# Side-chain variants of a minibinder against a bacterial BolA-like protein

The starting design is a helical minibinder of 94 residues that sits across a helix and the neighbouring strand of its target, a bacterial BolA-like protein.

Target sequence: MEFQPLVELIQSNIEDAKVQITDLTGTQNHLGLLVVSDVFSGKMLIAQHQIIMDILKEKLKEEIHAVQIKTLTHEQAKSQGINI

Starting design: SPYEELIEEILRKFKYDYKEIIILARSFLEFVEDYDPEELVKNVDVLIRLAMRKDEGKIKNLMKKLKKAKSKEDIKRILRELIEKVEELEREAQ

The predicted pose of the binder on its target:
Amino acid sequence: MEFQPLVELIQSNIEDAKVQITDLTGTQNHLGLLVVSDVFSGKMLIAQHQIIMDILKEKLKEEIHAVQIKTLTHEQAKSQGINI
Amino acid sequence: SPYEELIEEILRKFKYDYKEIIILARSFLEFVEDYDPEELVKNVDVLIRLAMRKDEGKIKNLMKKLKKAKSKEDIKRILRELIEKVEELEREAQ
Repeated sequence: MEFQPLVELIQSNIEDAKVQITDLTGTQNHLGLLVVSDVFSGKMLIAQHQIIMDILKEKLKEEIHAVQIKTLTHEQAKSQGINI
Repeated sequence: SPYEELIEEILRKFKYDYKEIIILARSFLEFVEDYDPEELVKNVDVLIRLAMRKDEGKIKNLMKKLKKAKSKEDIKRILRELIEKVEELEREAQ
């Protein structure tokens, strides 16, 4: 619920993004972050994650102590049975 | 090769601080079962190279271990060690 502004931040920077955020510890500062977008197509995982880290960089400095990022294209999400 | 070109682009284009290397390593570790292992090994190779820019001597043994890795458990152990070493480097730099 309180993570909706973060979802909106990612979606505002990536047009086709579908985002799911999980509070890994219940403390709101250790997040699991799934982003599905075709912007990741043709890029190494490191480059895909860098796109997300660049969008979140101010939040990562001040409000988020740890994030664990997973990136998929829409086709990859479908093949893994992920419907978001 | 297409992967060598991508690796060169990453190494040229991105300046990674300690926190970014740790986030990448923890992300790969958390989701290791969800990635293709051959693709994951290539990305961990790049990550170790980025970390070696901080301290080659402390990190370079992890590259040797990665070349011998045969399982996702091997990759997990390498990622845990990388995180520990980079966290130590971050503390020493402060």

Helix 2 of the binder runs through the middle of the interface. Its Ile23, Leu24 and Phe28 cover a largely nonpolar surface formed by target Leu45, Ile46, His49, Met53, Leu60 and Val67. Along the target strand, binder Ser27 hydrogen-bonds to the backbone of Ile69, and binder Asp34 forms a salt bridge with Lys70. Helices 1 and 3 gather around target Met44, Leu45 and Ile46, where binder Asn43 hydrogen-bonds to the backbone.

All structures and outcomes described here are computational predictions, and none has been tested experimentally. Each variant is made from, and compared with, the best design so far, called the reference.

## Y16P

Predicted affinity rises when Tyr16, in the binder loop before helix 2, becomes proline. The tyrosine hydrogen-bonds to target Gln50 and lies against Gln50 and Met53, whereas the proline makes no lasting contact with the target. The contacts therefore do not explain the gain. One possibility is that proline, whose ring restricts the backbone, favors a loop shape that positions helix 2 well. The Y16P variant becomes the reference.

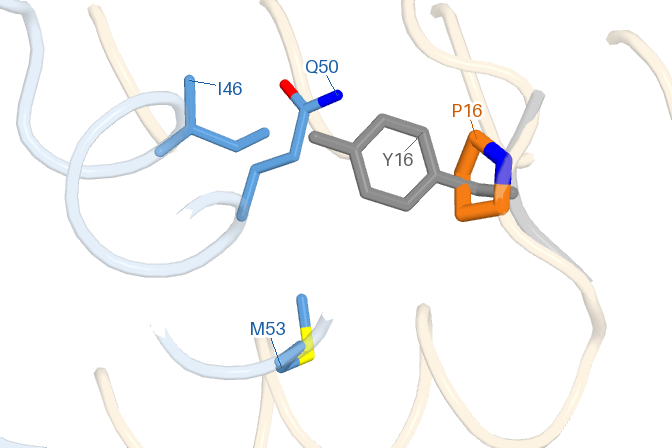
The Y16P site, with the old side chain in gray, the new one in orange, and target Ile46, Gln50 and Met53 in blue. Only one of the repeated predictions is pictured each time, with dashes for its possible hydrogen bonds; the text follows the consensus of the predictions, so the two can differ.

## L24Y

Tyrosine in place of binder Leu24, on helix 2, leaves predicted affinity about the same. It keeps the leucine's contacts with target His49 and Met53, gives up Ile46, and adds packing and a hydrogen bond with Gln50. Elsewhere, binder Phe14 reaches target Ala47 and binder Glu20 forms a salt bridge with Lys57, while binder Glu39 leaves Leu45. These gains and losses may offset one another, and the mutation is not kept.

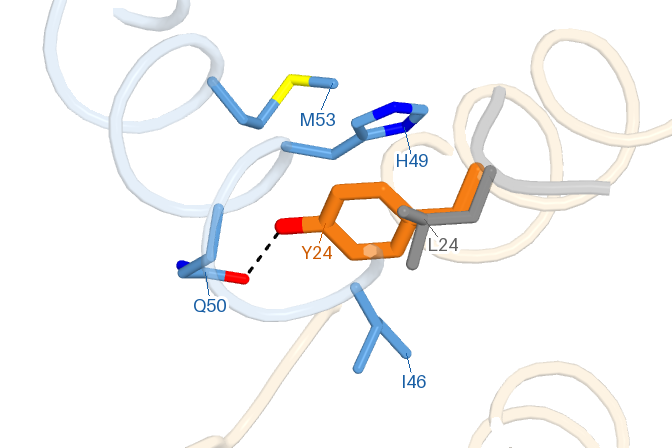
L24Y beside target Ile46, His49, Gln50 and Met53.

## L24F

With phenylalanine at the same position, predicted affinity is essentially unchanged. The ring retains target Ile46, His49 and Met53 and extends to Gln50, and binder Phe14 again reaches Ala47. Taken with L24Y, this suggests that the site has room for an aromatic ring but that leucine already supplies the useful packing. The reference keeps Leu24.

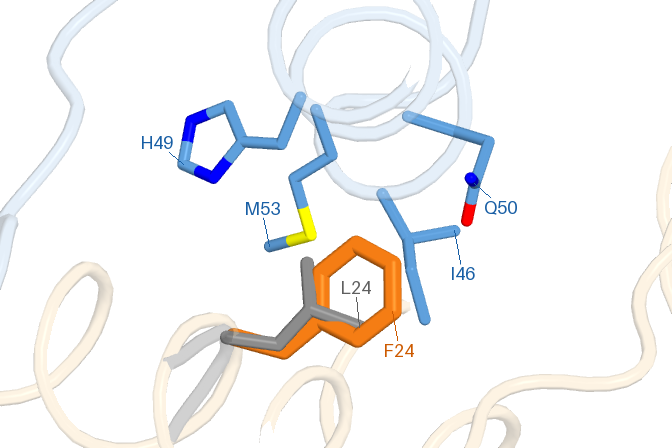
L24F with target Ile46, His49, Gln50 and Met53.

## F14Y

Adding a hydroxyl to binder Phe14, in the loop after helix 1, has little effect on predicted affinity. In the reference, the phenylalanine rests against target Ile46 and Gln50. The tyrosine touches only Gln50, and its hydroxyl finds no hydrogen-bond partner on the target, so the extra polarity appears to go unused. Phe14 stays.

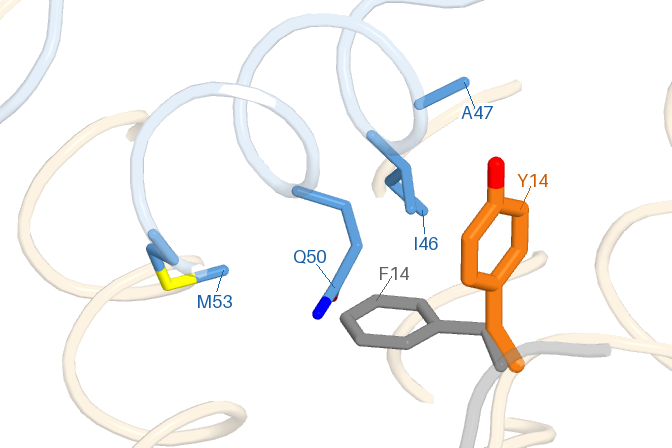
F14Y near target Ile46, Ala47, Gln50 and Met53.

## K13R

Predicted affinity holds steady when Lys13 of binder helix 1 becomes arginine. Neither side chain engages the target consistently, and both are positively charged, so the target probably meets much the same surface. The mutation is not carried forward.

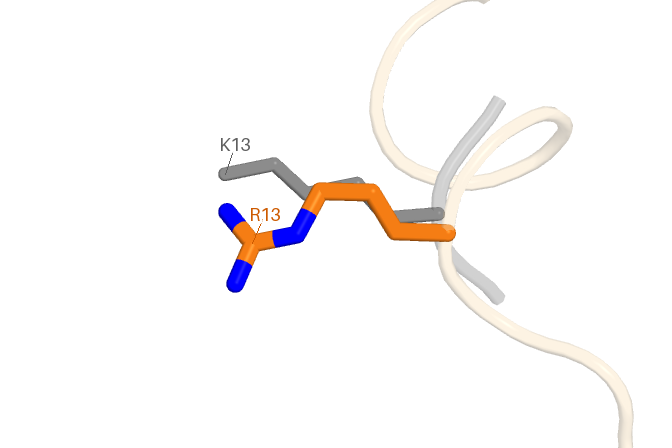
K13R, with no target residue near enough to be shown.

## Y35F

The Y35F variant roughly matches the reference in predicted affinity. Binder Tyr35, in the loop after helix 2, lies against target Leu45. Phenylalanine keeps that contact and also reaches target Lys70 and Leu72. The hydroxyl thus seems dispensable, although the wider nonpolar contact brings no evident benefit. The reference retains tyrosine.

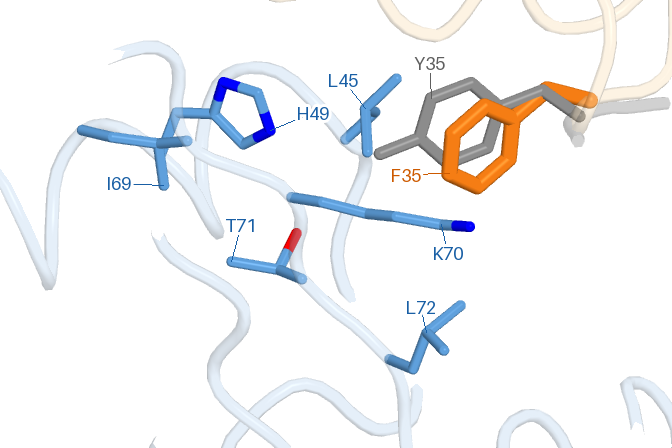
Y35F among target Leu45, His49, Ile69, Lys70, Thr71 and Leu72.

## E30H

Predicted affinity is higher with histidine in place of Glu30 on binder helix 2. The glutamate touches the target's Leu24 and Gln68, and the histidine touches Gln68 alone, so added contact does not account for the result. A mostly neutral ring may lie more favorably against the glutamine amide, or cost less to withdraw from water than a carboxylate. The mutation is kept, making Y16P/E30H the reference.

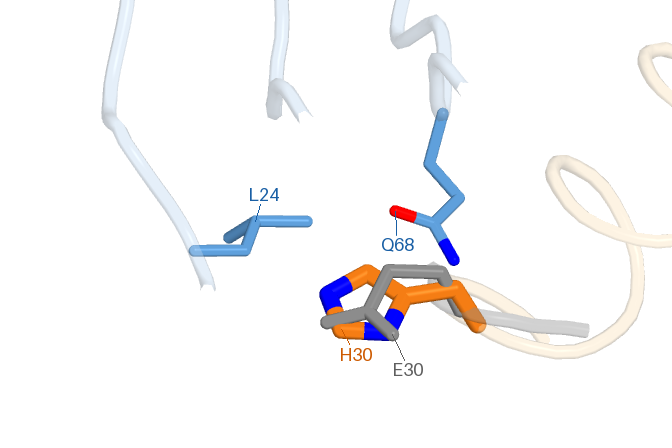
E30H next to target Leu24 and Gln68.

## K19I

When Lys19, early in binder helix 2, becomes isoleucine, predicted affinity falls. The long lysine side chain donates hydrogen bonds to the backbone of target Leu60 and Ile64. Isoleucine is shorter, has no side-chain donor and makes no persistent contact with the target. Losing this polar link is the likely cause, and a new contact between binder His30 and target Leu24 evidently does not make up for it. Lys19 is retained.

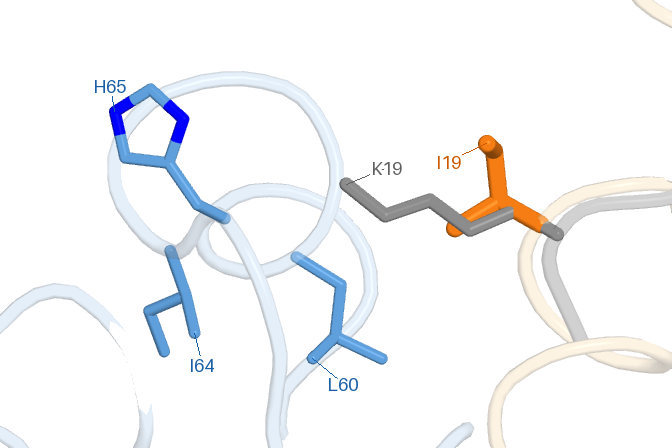
K19I with target Leu60, Ile64 and His65.

## I7A

Shortening Ile7 of binder helix 1 to alanine makes no appreciable difference to predicted affinity. The isoleucine leans on target Met44, which the alanine only grazes. Contacts with target Ile46 also shift, as binder Phe14 and Asn43 move in and binder Leu47 withdraws. Other helix 1 residues still cover Met44, which may explain the tolerance. The reference is unchanged.

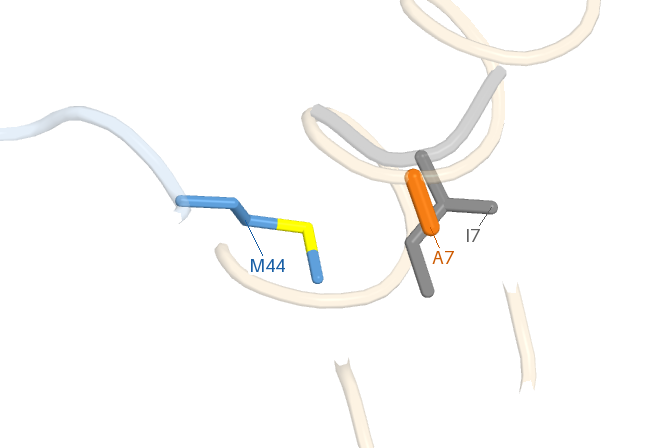
I7A beside target Met44.

## R26T

Threonine at position 26 of binder helix 2 gives a predicted affinity similar to that of the reference. Arg26 only brushes target Ala66 and Gln68 in the reference, and the threonine is similarly marginal against Val67 and Gln68. Neither the length nor the charge of the arginine appears to matter much, and R26T is not adopted.

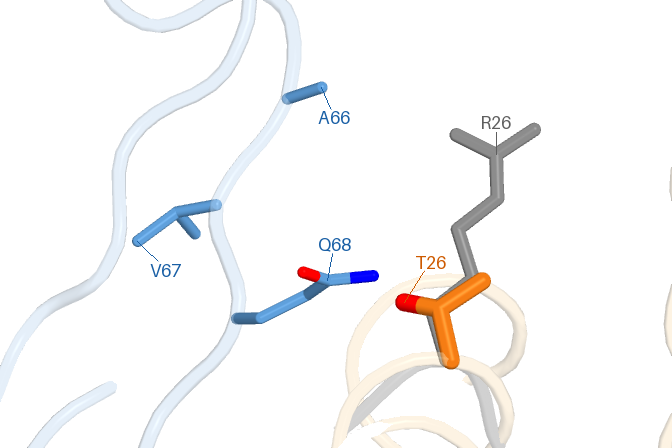
R26T alongside target Ala66, Val67 and Gln68.

## P37L

Predicted affinity stays level when Pro37, near the start of binder helix 3, becomes leucine. Neither residue has a stable contact with the target. Binder Asn43 loses its packing against target Met44, apparently at little cost. The reference keeps the proline.

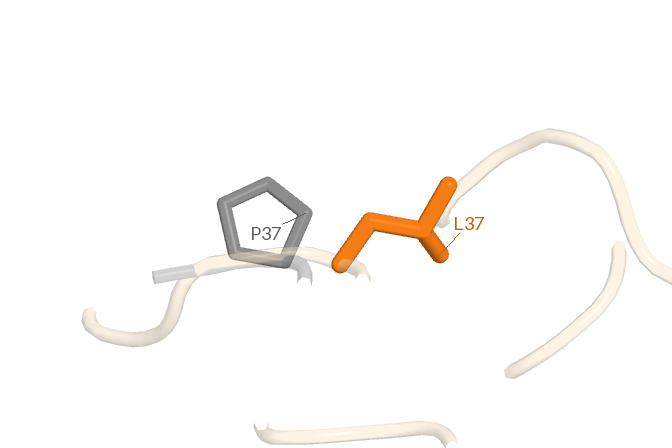
P37L, with no target residue within range of the close-up.

## K19H

Histidine in place of binder Lys19 leaves predicted affinity about where it is. The hydrogen bonds to the backbone of target Leu60 and Ile64 give way to hydrogen bonding with the backbone of His65, while binder Leu6 and Asn43 lose contact with target Met44. The contrast with K19I suggests that this position needs a polar group able to reach the target backbone, with some freedom in the exact partner. Lys19 remains in the reference.

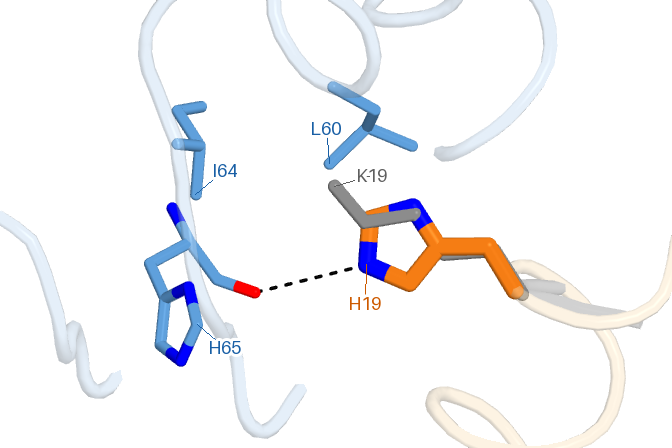
K19H near target Leu60, Ile64 and His65.

## F31D

Predicted affinity changes little when Phe31 of binder helix 2 becomes aspartate. The ring spans target Gln68, Ile69 and Lys70, whereas the aspartate touches only Lys70, and binder Ser27 also stops packing against Gln68. A negative charge near the lysine might compensate for the lost packing, though no salt bridge is modelled for Asp31. The ring may also simply contribute little. The mutation is not kept.

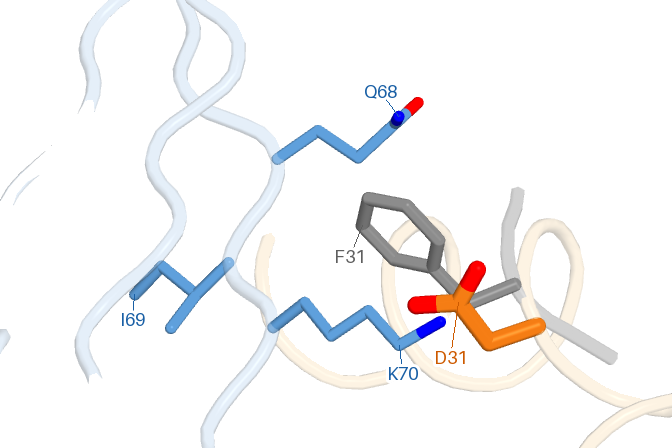
F31D against target Gln68, Ile69 and Lys70.

## F14I

The F14I variant is on a par with the reference in predicted affinity. Binder Phe14 now contacts only target Gln50, and the branched isoleucine adds Ala47. Binder Glu20 gains a hydrogen bond to Gln50, but binder Ile10 and Leu47 both lose target Ile46. Together with F14Y, this suggests a loop position that accepts several bulky shapes without a clear preference. Phe14 is retained.

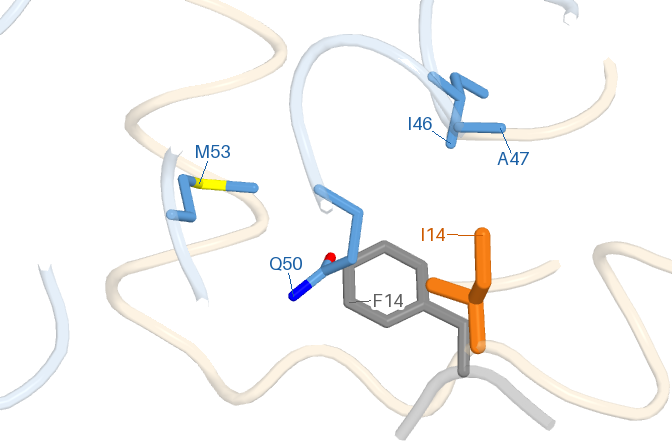
F14I with target Ile46, Ala47, Gln50 and Met53.

## F28A

Predicted affinity is lower with alanine in place of Phe28 on binder helix 2. The phenyl ring fits against target Leu45, Ile46 and His49, none of which the methyl group holds. Helix 1 is affected too: binder Tyr3 and Ile7 lose target Met44 and binder Ile10 loses Ala47, although Phe14 picks up Ile46. The ring probably both buries nonpolar target surface and supports the packing around it. The reference keeps Phe28.

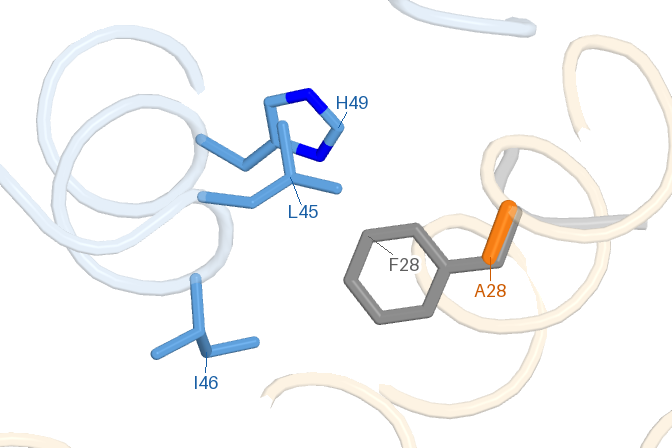
F28A facing target Leu45, Ile46 and His49.

## Y35L

Leucine at binder loop position 35 produces no clear shift in predicted affinity. Like the tyrosine, it rests on target Leu45. Binder Phe14 and Asn43 gain packing against target Ile46, while binder Ile10, Asn43 and Leu47 lose target Ala47, Met44 and Ile46, respectively. Since tyrosine, phenylalanine and leucine perform alike, nonpolar contact with Leu45 appears not to require a ring. Y35L is not carried forward.

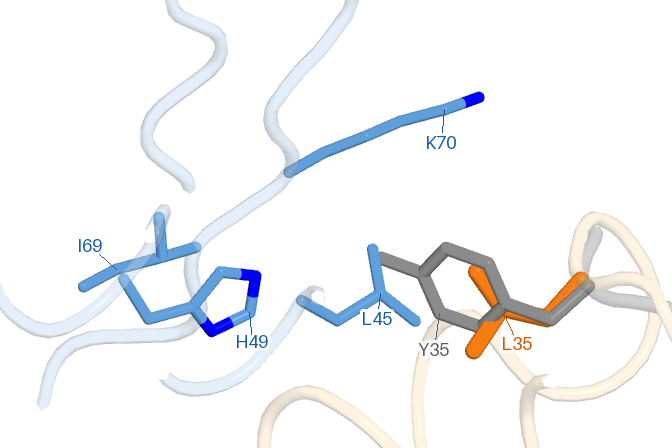
Y35L near target Leu45, His49, Ile69 and Lys70.

## Y16P/E30H

The best design overall is Y16P/E30H. Its predicted affinity is far higher than that of the starting design, and its interface is modelled with confidence.

Final design: SPYEELIEEILRKFKPDYKEIIILARSFLHFVEDYDPEELVKNVDVLIRLAMRKDEGKIKNLMKKLKKAKSKEDIKRILRELIEKVEELEREAQ

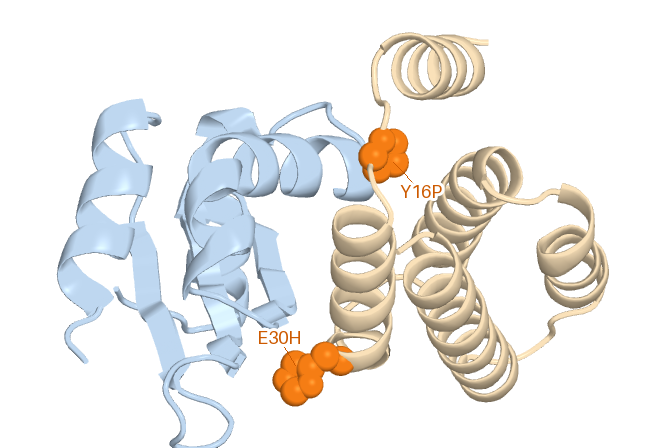
The whole final complex, with the target in pale blue, the binder in pale orange, and the side chains changed by Y16P/E30H as orange spheres.

## What the target asks of a binder

The predictions favor a nonpolar centre flanked by hydrogen bonds to the target backbone. The clearest needs are a large hydrophobic side chain at binder position 28, here phenylalanine against target Leu45, Ile46 and His49, and a hydrogen-bonding residue at position 19, either lysine or histidine. Binder position 24 accepts leucine or an aromatic ring against target His49 and Met53. The model also shows packing by binder Ile10 and Ile23, backbone hydrogen bonds from Ser27 and Asn43, and salt bridges from Glu20 and Asp34, but no variant tests their importance.

At the edges, the predictions prefer proline to tyrosine at binder position 16 and histidine to glutamate at position 30, although neither adds contact of its own. Positions 7, 13, 14, 26, 31, 35 and 37 tolerate the substitutions tried without gain. The changes to avoid are cutting Phe28 down to a small residue and making position 19 nonpolar, and broader contact alone should not be taken as a sign of higher predicted affinity.